# Mutating a minibinder against a Verrucomicrobiota transcriptional repressor

The target, a transcriptional repressor from Verrucomicrobiota: MICDLSEQIRTELVESLARIGQRPTPQREHVFRVLLSQRDHPTADEVYARAKIDMPTISLATVYNCLESLTACGLVRPVNIERESSRYCPNLSEHAHFHCRKTGRVYDIEIPQGLMQSLKKLLPQDCTAEDVQLAFHGVKASDNETVHRPQIHFHLS

The starting 81-residue minibinder: PEMKYFMEVKKKKEDGSEYEANIYDENDNLLFSLILRRLPSKDGKIEFEVEKEKANNLPEKLRKIFREIAIALVKFYVKNQ

Predicted complex (target, then binder):
Amino acid sequence: MICDLSEQIRTELVESLARIGQRPTPQREHVFRVLLSQRDHPTADEVYARAKIDMPTISLATVYNCLESLTACGLVRPVNIERESSRYCPNLSEHAHFHCRKTGRVYDIEIPQGLMQSLKKLLPQDCTAEDVQLAFHGVKASDNETVHRPQIHFHLS
Amino acid sequence: PEMKYFMEVKKKKEDGSEYEANIYDENDNLLFSLILRRLPSKDGKIEFEVEKEKANNLPEKLRKIFREIAIALVKFYVKNQ
């Protein structure tokens, strides 16, 4: 079930798009709402299928354009899996991603507030980071299985 | 630049009361080790107490970051058992 955006989230949508000279069209709002309603890291095709349920006139091209706009303003983050279509994740709270190489699934990992800022401070004083991504790659293990070495990746750009 | 580290999460006790998180560099040198004791649950939230922390030649800023990452990953591991 797709829920309406809260007042706070709607304000953030308007302000973020305005920072890149864009407007909060009904299509952009709807695509963002779809992403917030089910946080399972859908592909653009999956977003499209979900968006059409309540907005039957939306085209796939429009969905791509909306995702591109939401990504450009920082509200959405693409999640890349090797040799697969990009997946998409709302970027409203600080979190990391765990990529399970056995199942191909991507999971959110809640991180303490301020951790991303702490990671930026690892840069030399004459450098600044525009973006920080924290990712783990590995396999989820059951009891008594050794988790083989999830990789921790910091991307600073 | 990209910084790459490896880590390991293990259940230390079969009753789920203790976990170990280890972080290694690219050469398999142990950089950081954390043993966490699970506290009684409140409101469904998973909380831990640091039982032991060992860091090998780490700047204090990186030590703090690794502690936070280790705790987050142990919480994820526990939630997905």
């Amino acid at each position: 079930m797709i829920c309406d955006l809260s007042e706070q989230i709607r304000t953030e949508l308007v302000e973020s798009l305005a920072r890149i000279g864009q407007r909060p069209t009904p299509q952009r709002e709807h695509v963002f709402r779809v992403l917030l309603s089910q946080r399972d890291h859908p592909t653009a095709d999956e977003v499209y299928a979900r968006a059409k349920i309540d907005m039957p006139t939306i085209s796939l091209a429009t969905v791509y354009n909306c995702l591109e706009s939401l990504t450009a303003c920082g509200l959405v983050r693409p999640v890349n899996i090797e040799r697969e279509s990009s997946r998409y994740c709302p970027n409203l709270s600080e979190h990391a991603h765990f990529h399970c190489r056995k199942t191909g699934r991507v999971y959110d990992i809640e991180i303490p507030q301020g951790l991303m800022q702490s990671l930026k401070k690892l840069l030399p004083q004459d450098c600044t980071a525009e973006d920080v991504q924290l990712a783990f790659h590995g396999v989820k293990a059951s009891d008594n299985e050794t988790v083989h070495r999830p990789q921790i990746h910091f991307h600073l750009s | 630049p990209e910084m790459k580290y490896f880590m390991e999460v293990k259940k230390k006790k079969e009753d789920g009361s203790e976990y170990e998180a280890n972080i290694y560099d690219e050469n398999d040198n142990l950089l950081f080790s954390l043993i966490l004791r699970r506290l009684p649950s409140k409101d469904g939230k998973i909380e831990f107490e640091v039982e032991k922390e060992k860091a090998n030649n780490l700047p204090e800023k990186l030590r703090k970051i690794f502690r936070e990452i280790a705790i987050a990953l142990v919480k994820f591991y526990v939630k997905n058992q």

The target site took in a helical stretch from Leu115 to Leu122, strand residues including Phe98, Tyr107, Ile109, Leu134 and Phe136, and a loop running from Glu145 into the strand from Gln151 to Leu156. Below, residues numbered up to 81 are the binder's, and higher numbers are the target's.

Nothing here was measured: the structures were predicted, and every effect on binding was computed from those models. Each step mutated the incumbent, the best design up to that point, and was compared with it. The starting design could not be placed on the target with confidence.

Step 1. D28E+L73A lengthened an acidic loop residue and trimmed a leucine in the binder's helix, neither with known contacts. Predicted binding was reduced, and the pair was dropped. The variant had no reliable placement either, so contacts could not explain the result.

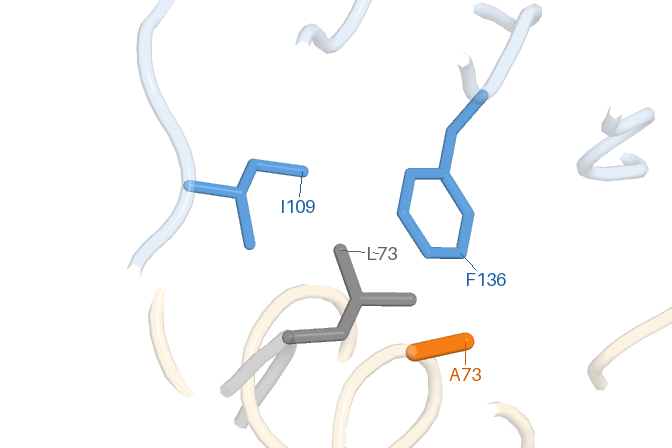
L73A near target Ile109 and Phe136, with the old side chain gray, the new one orange and target residues blue. Only one of the repeated predictions is pictured each time, with dashes for its possible hydrogen bonds; the text follows the consensus of the predictions, so the two can differ.

Step 2. K11P+D28L put proline in the binder's first strand and removed the loop charge, again at positions with no established partners. Predicted binding was essentially unchanged, and the starting design stayed. The placement remained uncertain, so this said little about either position.

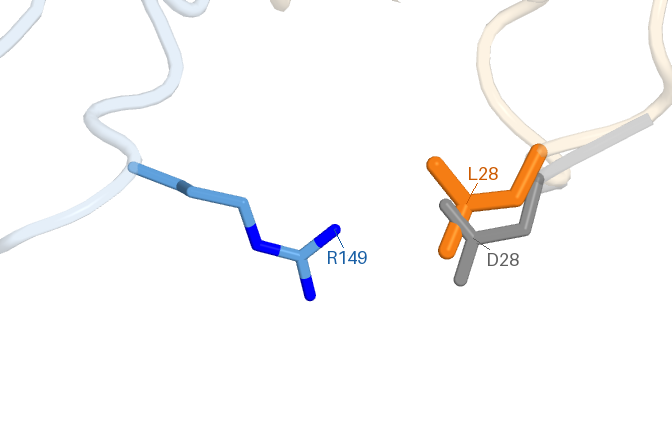
D28L with target Arg149.

Step 3. E2Y+F6M+F76V altered two residues in the first strand and one in the helix, none with dependable contacts. The variant was a poorer predicted binder and was set aside. It too lacked a trustworthy pose, and the loss could not be traced to one mutation.

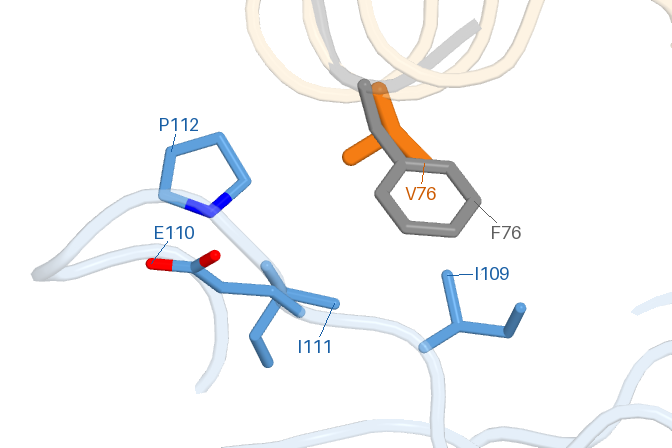
F76V near target Ile109, Glu110, Ile111 and Pro112, with the old binder superimposed on the new pose.

Step 4. I69V removed one carbon from a helix residue whose partners were unknown. Predicted binding stayed about level, and the mutation was not kept. With neither design reliably placed, this was weak evidence about the size needed there.

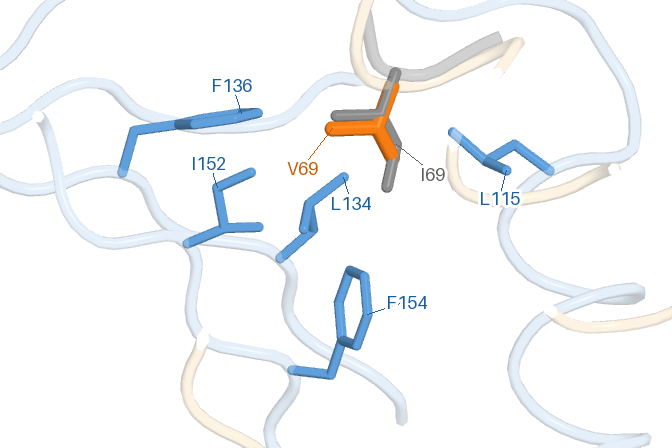
I69V among target Leu115, Leu134, Phe136, Ile152 and Phe154.

Step 5. E2S+K61L+E68D replaced three charged residues, still without known contacts. Predicted binding was improved, and the variant became the incumbent. It had a credible pose: binder Leu61 lay against target Ser118, Lys121 and Leu122, Asp68 met Pro112 and Leu115, and Ser2 brushed Phe154 and His155. Leucine plausibly suited Leu122 and the carbon stem of Lys121 better than another lysine did, though the three mutations were not tested separately.

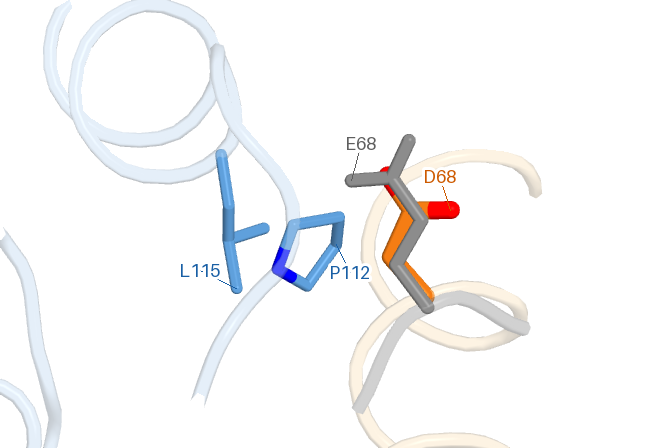
E68D beside target Pro112 and Leu115.

Step 6. P1Q+D43G changed the binder's first residue, which grazed target Leu123 and Leu156, and a loop aspartate with no lasting contact. Predicted binding was about the same, so neither was retained. Gln1 made a backbone hydrogen bond with Leu156, which brought no evident net gain, and Gly43 stayed out of the interface.

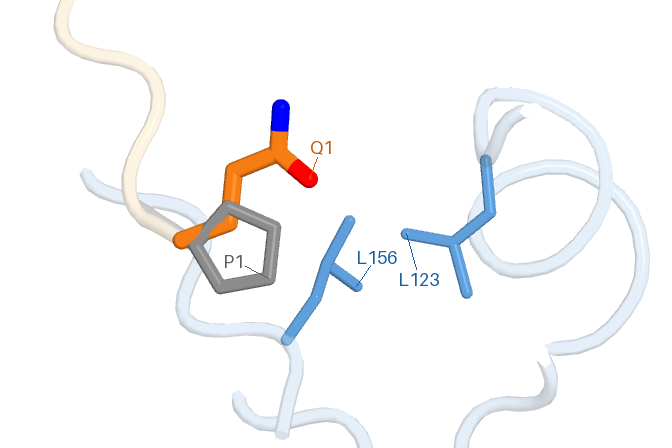
P1Q with target Leu123 and Leu156.

Step 7. F76I replaced a helix phenylalanine that rested against target Phe98, Tyr107 and Ile109. This lone mutation was predicted to diminish binding sharply and was rejected. The binder could no longer be placed reliably. Isoleucine is also hydrophobic, so this partly aromatic patch probably needed the reach and flat face of the ring.

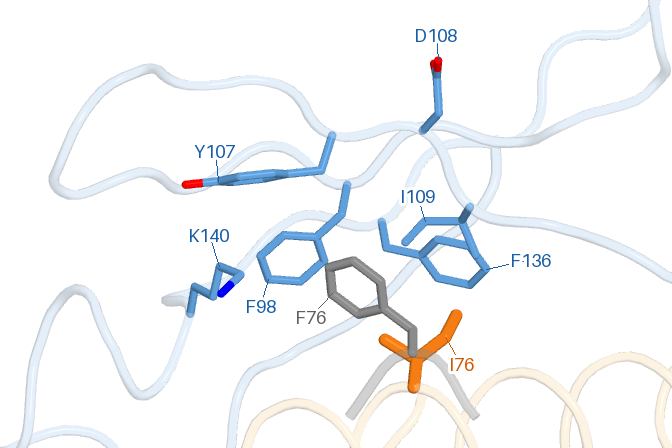
F76I amid target Phe98, Tyr107, Asp108, Ile109, Phe136 and Lys140.

Step 8. F6L+Y19W changed a first-strand residue touching target Gln151 and a second-strand tyrosine with no consistent contact. The pair was expected to enhance affinity greatly and was carried forward. Leu6 still touched Gln151, while Trp19 only skimmed His148. Elsewhere, binder Pro1, Tyr5 and Glu8 gained packing with Leu156, Ile152 and Val147 respectively, and Asp28 lost a salt bridge to Arg149. The first strand may have settled more snugly along the target, but neither mutation's own contacts explained so large a gain.

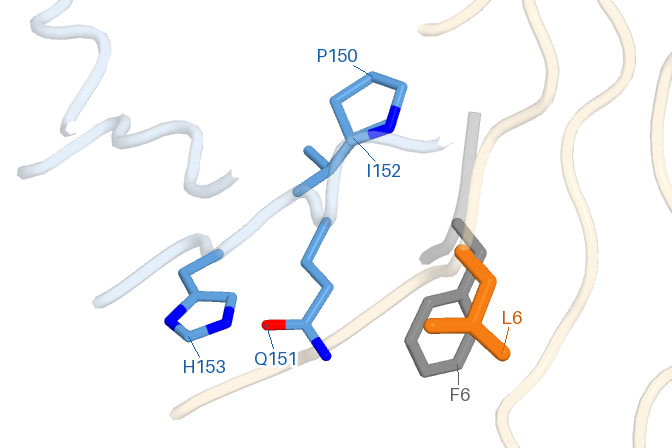
F6L alongside target Pro150, Gln151, Ile152 and His153.

Step 9. L6F+F76V reverted the leucine beside target Gln151 and shrank the ring contacting Phe98, Tyr107, Ile109 and Lys140. The variant was predicted to bind far worse and was discarded. Its pose became uncertain. Phe6 had been compatible with a defined pose before, so Val76 was the likelier cause, echoing step 7, although the reversion may have contributed.

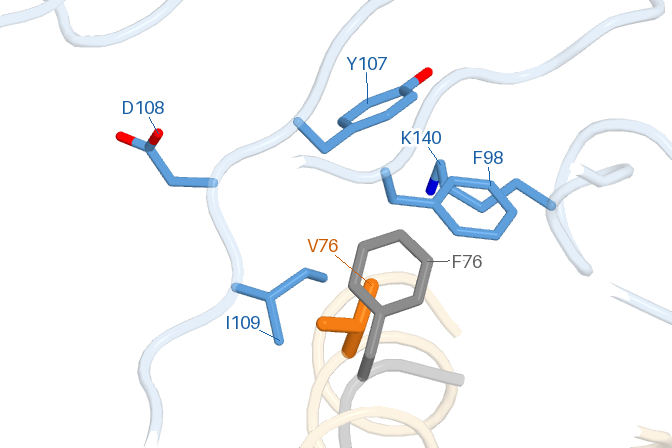
F76V with target Phe98, Tyr107, Asp108, Ile109 and Lys140.

Step 10. V9A+K10A+L73E changed three interface residues. Val9 had touched target His148 and shared a backbone hydrogen bond with it, Lys10 had met Val147, and Leu73 had met Phe136. Predicted binding was greatly reduced, and the incumbent stood. Ala9 merely grazed Val147, Ala10 lost steady contact, and Glu73 touched Pro150 in place of Phe136. Binder Glu8 shifted its packing from Val147 to Arg149, and Lys11 lost its backbone bond to Thr146. Both a loosened strand and a charge on a nonpolar surface could have been responsible.

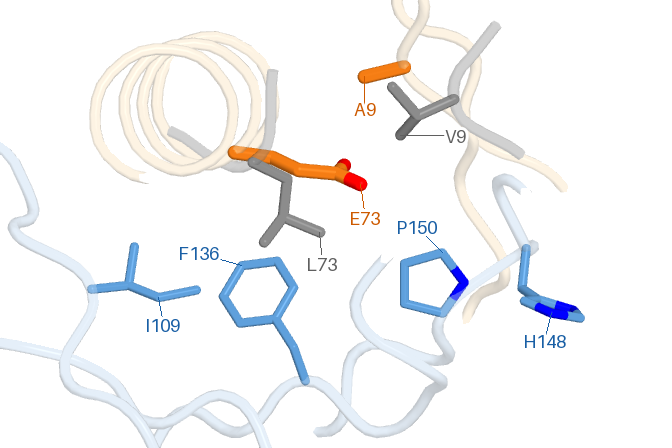
L73E and V9A near target Ile109, Phe136, His148 and Pro150.

Step 11. I69F enlarged a helix residue nestled among target Leu134, Phe136, Ile152 and Phe154. It was predicted to boost binding and was adopted. Phe69 kept those partners and also reached Leu115, suggesting that the ring filled this hydrophobic pocket more fully. Binder Ala72 now met Ile111, Val9 met Pro150, and the Pro1 backbone hydrogen-bonded to His155. In exchange, Met3 lost its packing with Leu122, and Tyr5 and Ile23 lost theirs with Ile152.

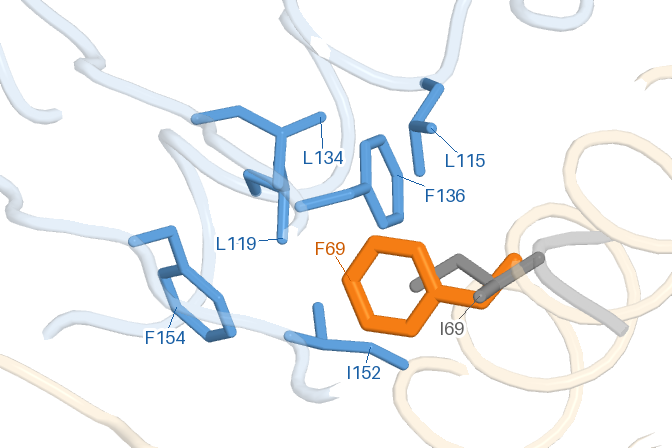
I69F surrounded by target Leu115, Leu119, Leu134, Phe136, Ile152 and Phe154.

Step 12. K4Y+K64Q+Y77R replaced a strand lysine lying against target Gln151 and His153, a helix lysine just reaching Ser118, and a tyrosine contacting Phe98, His148 and Pro150. The result was a much poorer predicted binder and was not kept. Tyr4 only brushed His153, Phe154 and His155, Gln64 had no stable partner, and Arg77 made glancing contact with Ala141 and Pro150. Binder Pro1 also lost its hydrogen bonds and its contact with Leu123. Packing had thinned along both strand and helix, so no single mutation could be blamed.

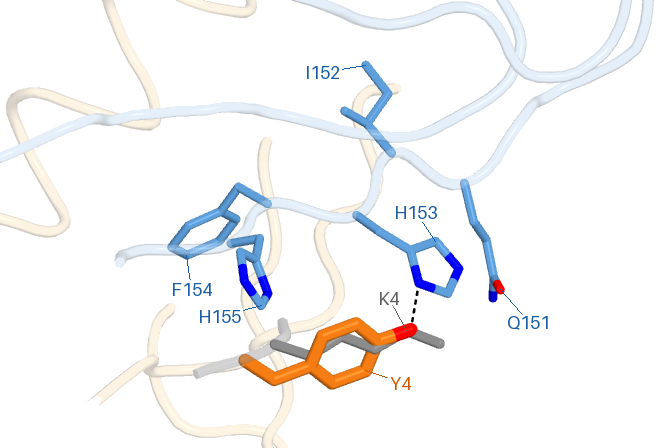
K4Y next to the target strand from Gln151 to His155.

Step 13. F76R put a long, positively charged side chain in place of the ring against target Phe98, Tyr107, Ile109 and Lys140. It was expected to reduce affinity severely and was rejected. No dependable pose remained. Arginine had the length that isoleucine and valine lacked, but presumably could not supply the same broad nonpolar face, and its charge may have been unwelcome near Lys140.

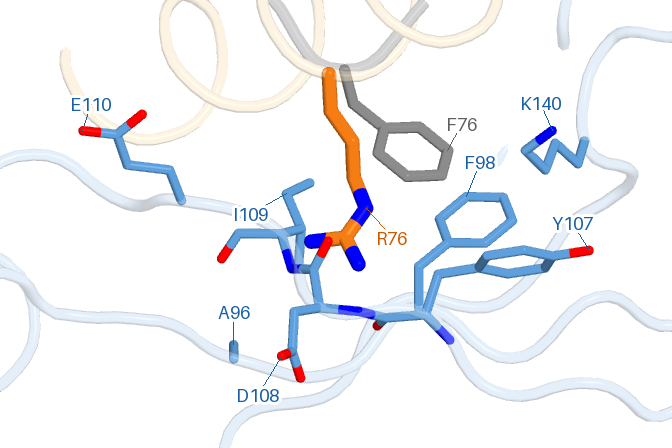
F76R near target Phe98, Tyr107, Ile109 and Lys140, with the variant superimposed on the earlier design's pose.

Step 14. M7I+K10R+F69M changed a methionine touching target Pro150 and Ile152, the lysine against Val147, and the pocket phenylalanine contacting Leu115, Leu134, Phe136, Ile152 and Phe154. Predicted binding was reduced, leaving the incumbent in place. Ile7 preserved the old contacts, including a backbone bond to Pro150. Arg10 kept Val147 but sat close to the like-charged Arg149, while Met69 gained Leu119 and lost Leu115 and Phe136. Binder Lys79 also lost its salt bridge to Glu110. Charge repulsion and a less well filled pocket were both plausible causes.

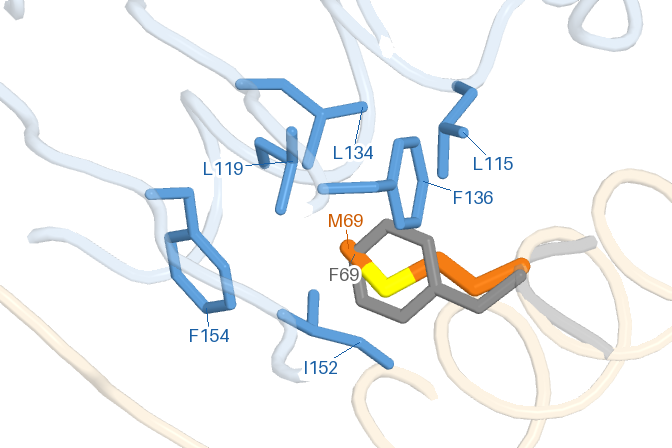
F69M among target Leu115, Leu119, Leu134, Phe136, Ile152 and Phe154.

Step 15. E8H replaced a strand glutamate that touched target Val147 and formed a salt bridge with Arg149. Predicted binding was virtually unchanged, and Glu8 stayed. His8 lay against Arg149 without the ion pair. Either the bridge was worth little, as is common on protein surfaces, or the new packing made up for it.

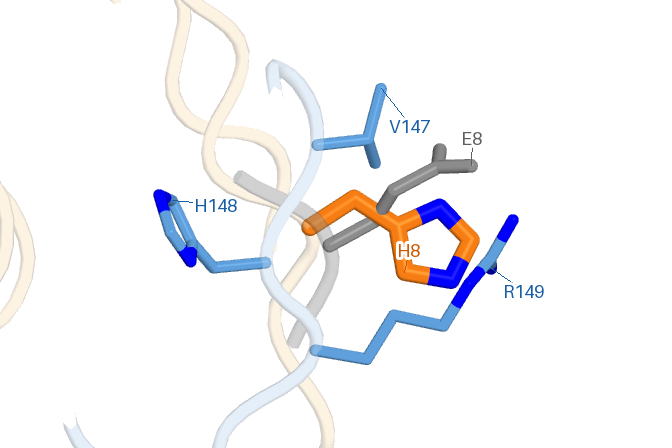
E8H beside target Val147, His148 and Arg149.

Step 16. I23K+L61Y+I65Y changed a second-strand residue in faint contact with target Ile152 and two residues facing the target helix. Leu61 had covered Ser118, Lys121 and Leu122, and Ile65 had covered Leu115, Ser118, Leu119 and Leu122. The variant was predicted to bind much worse and was dropped. It could not be positioned with confidence. Two tyrosines may have crowded the space between the helices, or Lys23 may have disturbed nonpolar packing nearby.

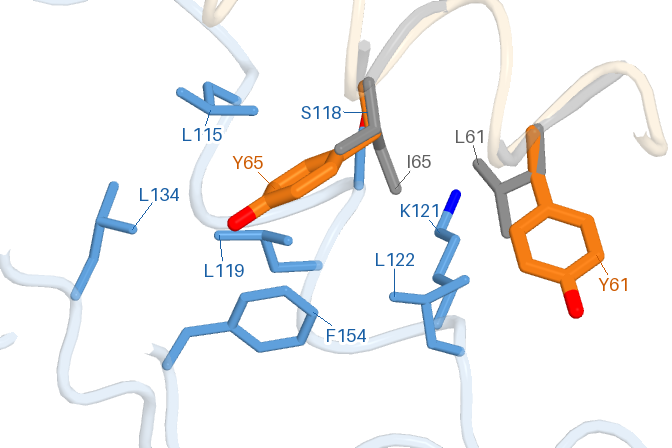
I65Y and L61Y near target Leu115, Ser118, Leu119, Lys121 and Leu122, with the variant overlaid on the earlier design's pose.

Step 17. P1E+L61E put acids in place of the proline against target Leu123 and Leu156 and the leucine against Ser118, Lys121 and Leu122. The pair was predicted to diminish binding and was not adopted. Glu1 kept the backbone hydrogen bonds to His155 and Leu156 but lost the packing. Glu61 found no steady partner, even with Lys121 available, and binder Ala72 lost Ile111. Giving up nonpolar contact at both positions was the likely cost.

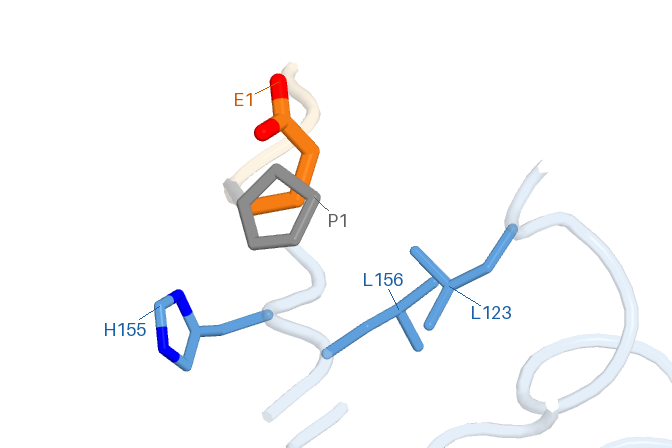
P1E with target Leu123, His155 and Leu156.

Step 18. E8H+I65Q again removed the glutamate paired with target Arg149, along with the isoleucine against Leu115, Ser118, Leu119 and Leu122. Predicted binding was greatly reduced, and the incumbent was retained. The pose was no longer reliable. Because E8H alone had been neutral in this same design, the loss pointed to Gln65, whose polar amide probably suited the leucine-rich surface poorly.

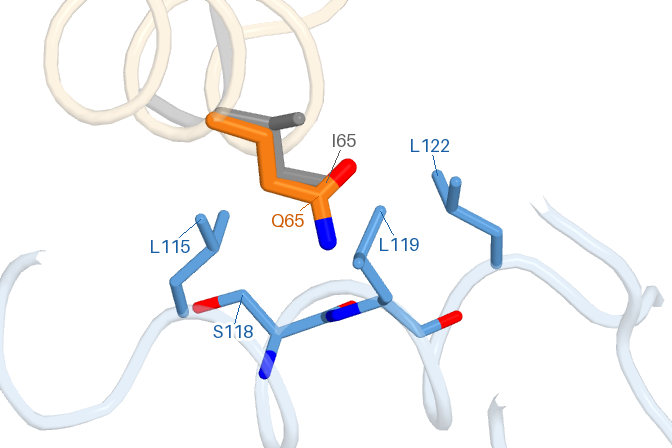
I65Q facing target Leu115, Ser118, Leu119 and Leu122, with the variant overlaid on the earlier design's pose.

The best design overall came from step 11 and carried E2S+F6L+Y19W+K61L+E68D+I69F. It had a confidently modelled interface and was a far better predicted binder than the start.

Its sequence: PSMKYLMEVKKKKEDGSEWEANIYDENDNLLFSLILRRLPSKDGKIEFEVEKEKANNLPELLRKIFRDFAIALVKFYVKNQ

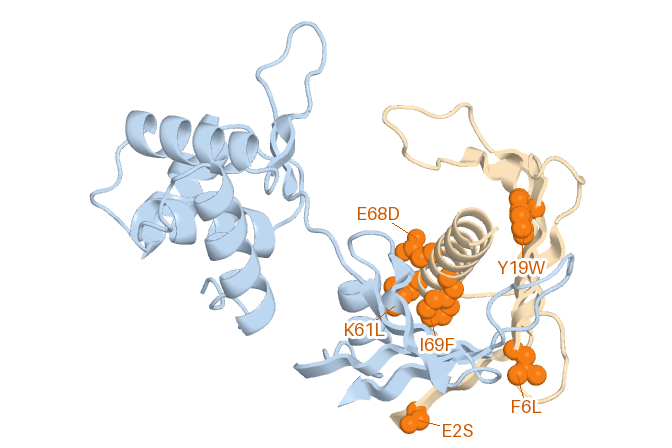
The final complex, with the target pale blue, the binder pale orange and the side chains that differ from the start shown as orange spheres.

For this target, the predictions favored a binder with a paired strand and a hydrophobic helix face. The first strand ran antiparallel to target Thr146 through Leu156, with backbone hydrogen bonds from binder positions 1, 3, 5, 7, 9 and 11. Pro1, Met7, Val9 and Lys10 added packing. Leu6 and Trp19 were favored as a pair, while the salt bridge from Glu8 appeared replaceable.

On the helix, the clearest preferences were phenylalanine at 76 against target Phe98, Tyr107 and Ile109, phenylalanine at 69 in the pocket around Phe136 and Phe154, and a compact nonpolar isoleucine at 65 against the target's leucines. Leu61, Leu73 and Tyr77 extended that face, though they were only ever tested in combinations. Polar residues lined its edge, with Asp68 by Pro112, Lys79 paired with Glu110 and Asn80 hydrogen-bonded to Lys140.

The predictions argued most directly against smaller or charged replacements for Phe76 and a polar residue at 65. More tentatively, they disfavored acids at 1, 61 and 73, tyrosines at 61 and 65, arginine at 10 or 77, and trimming positions 9 and 10 to alanine.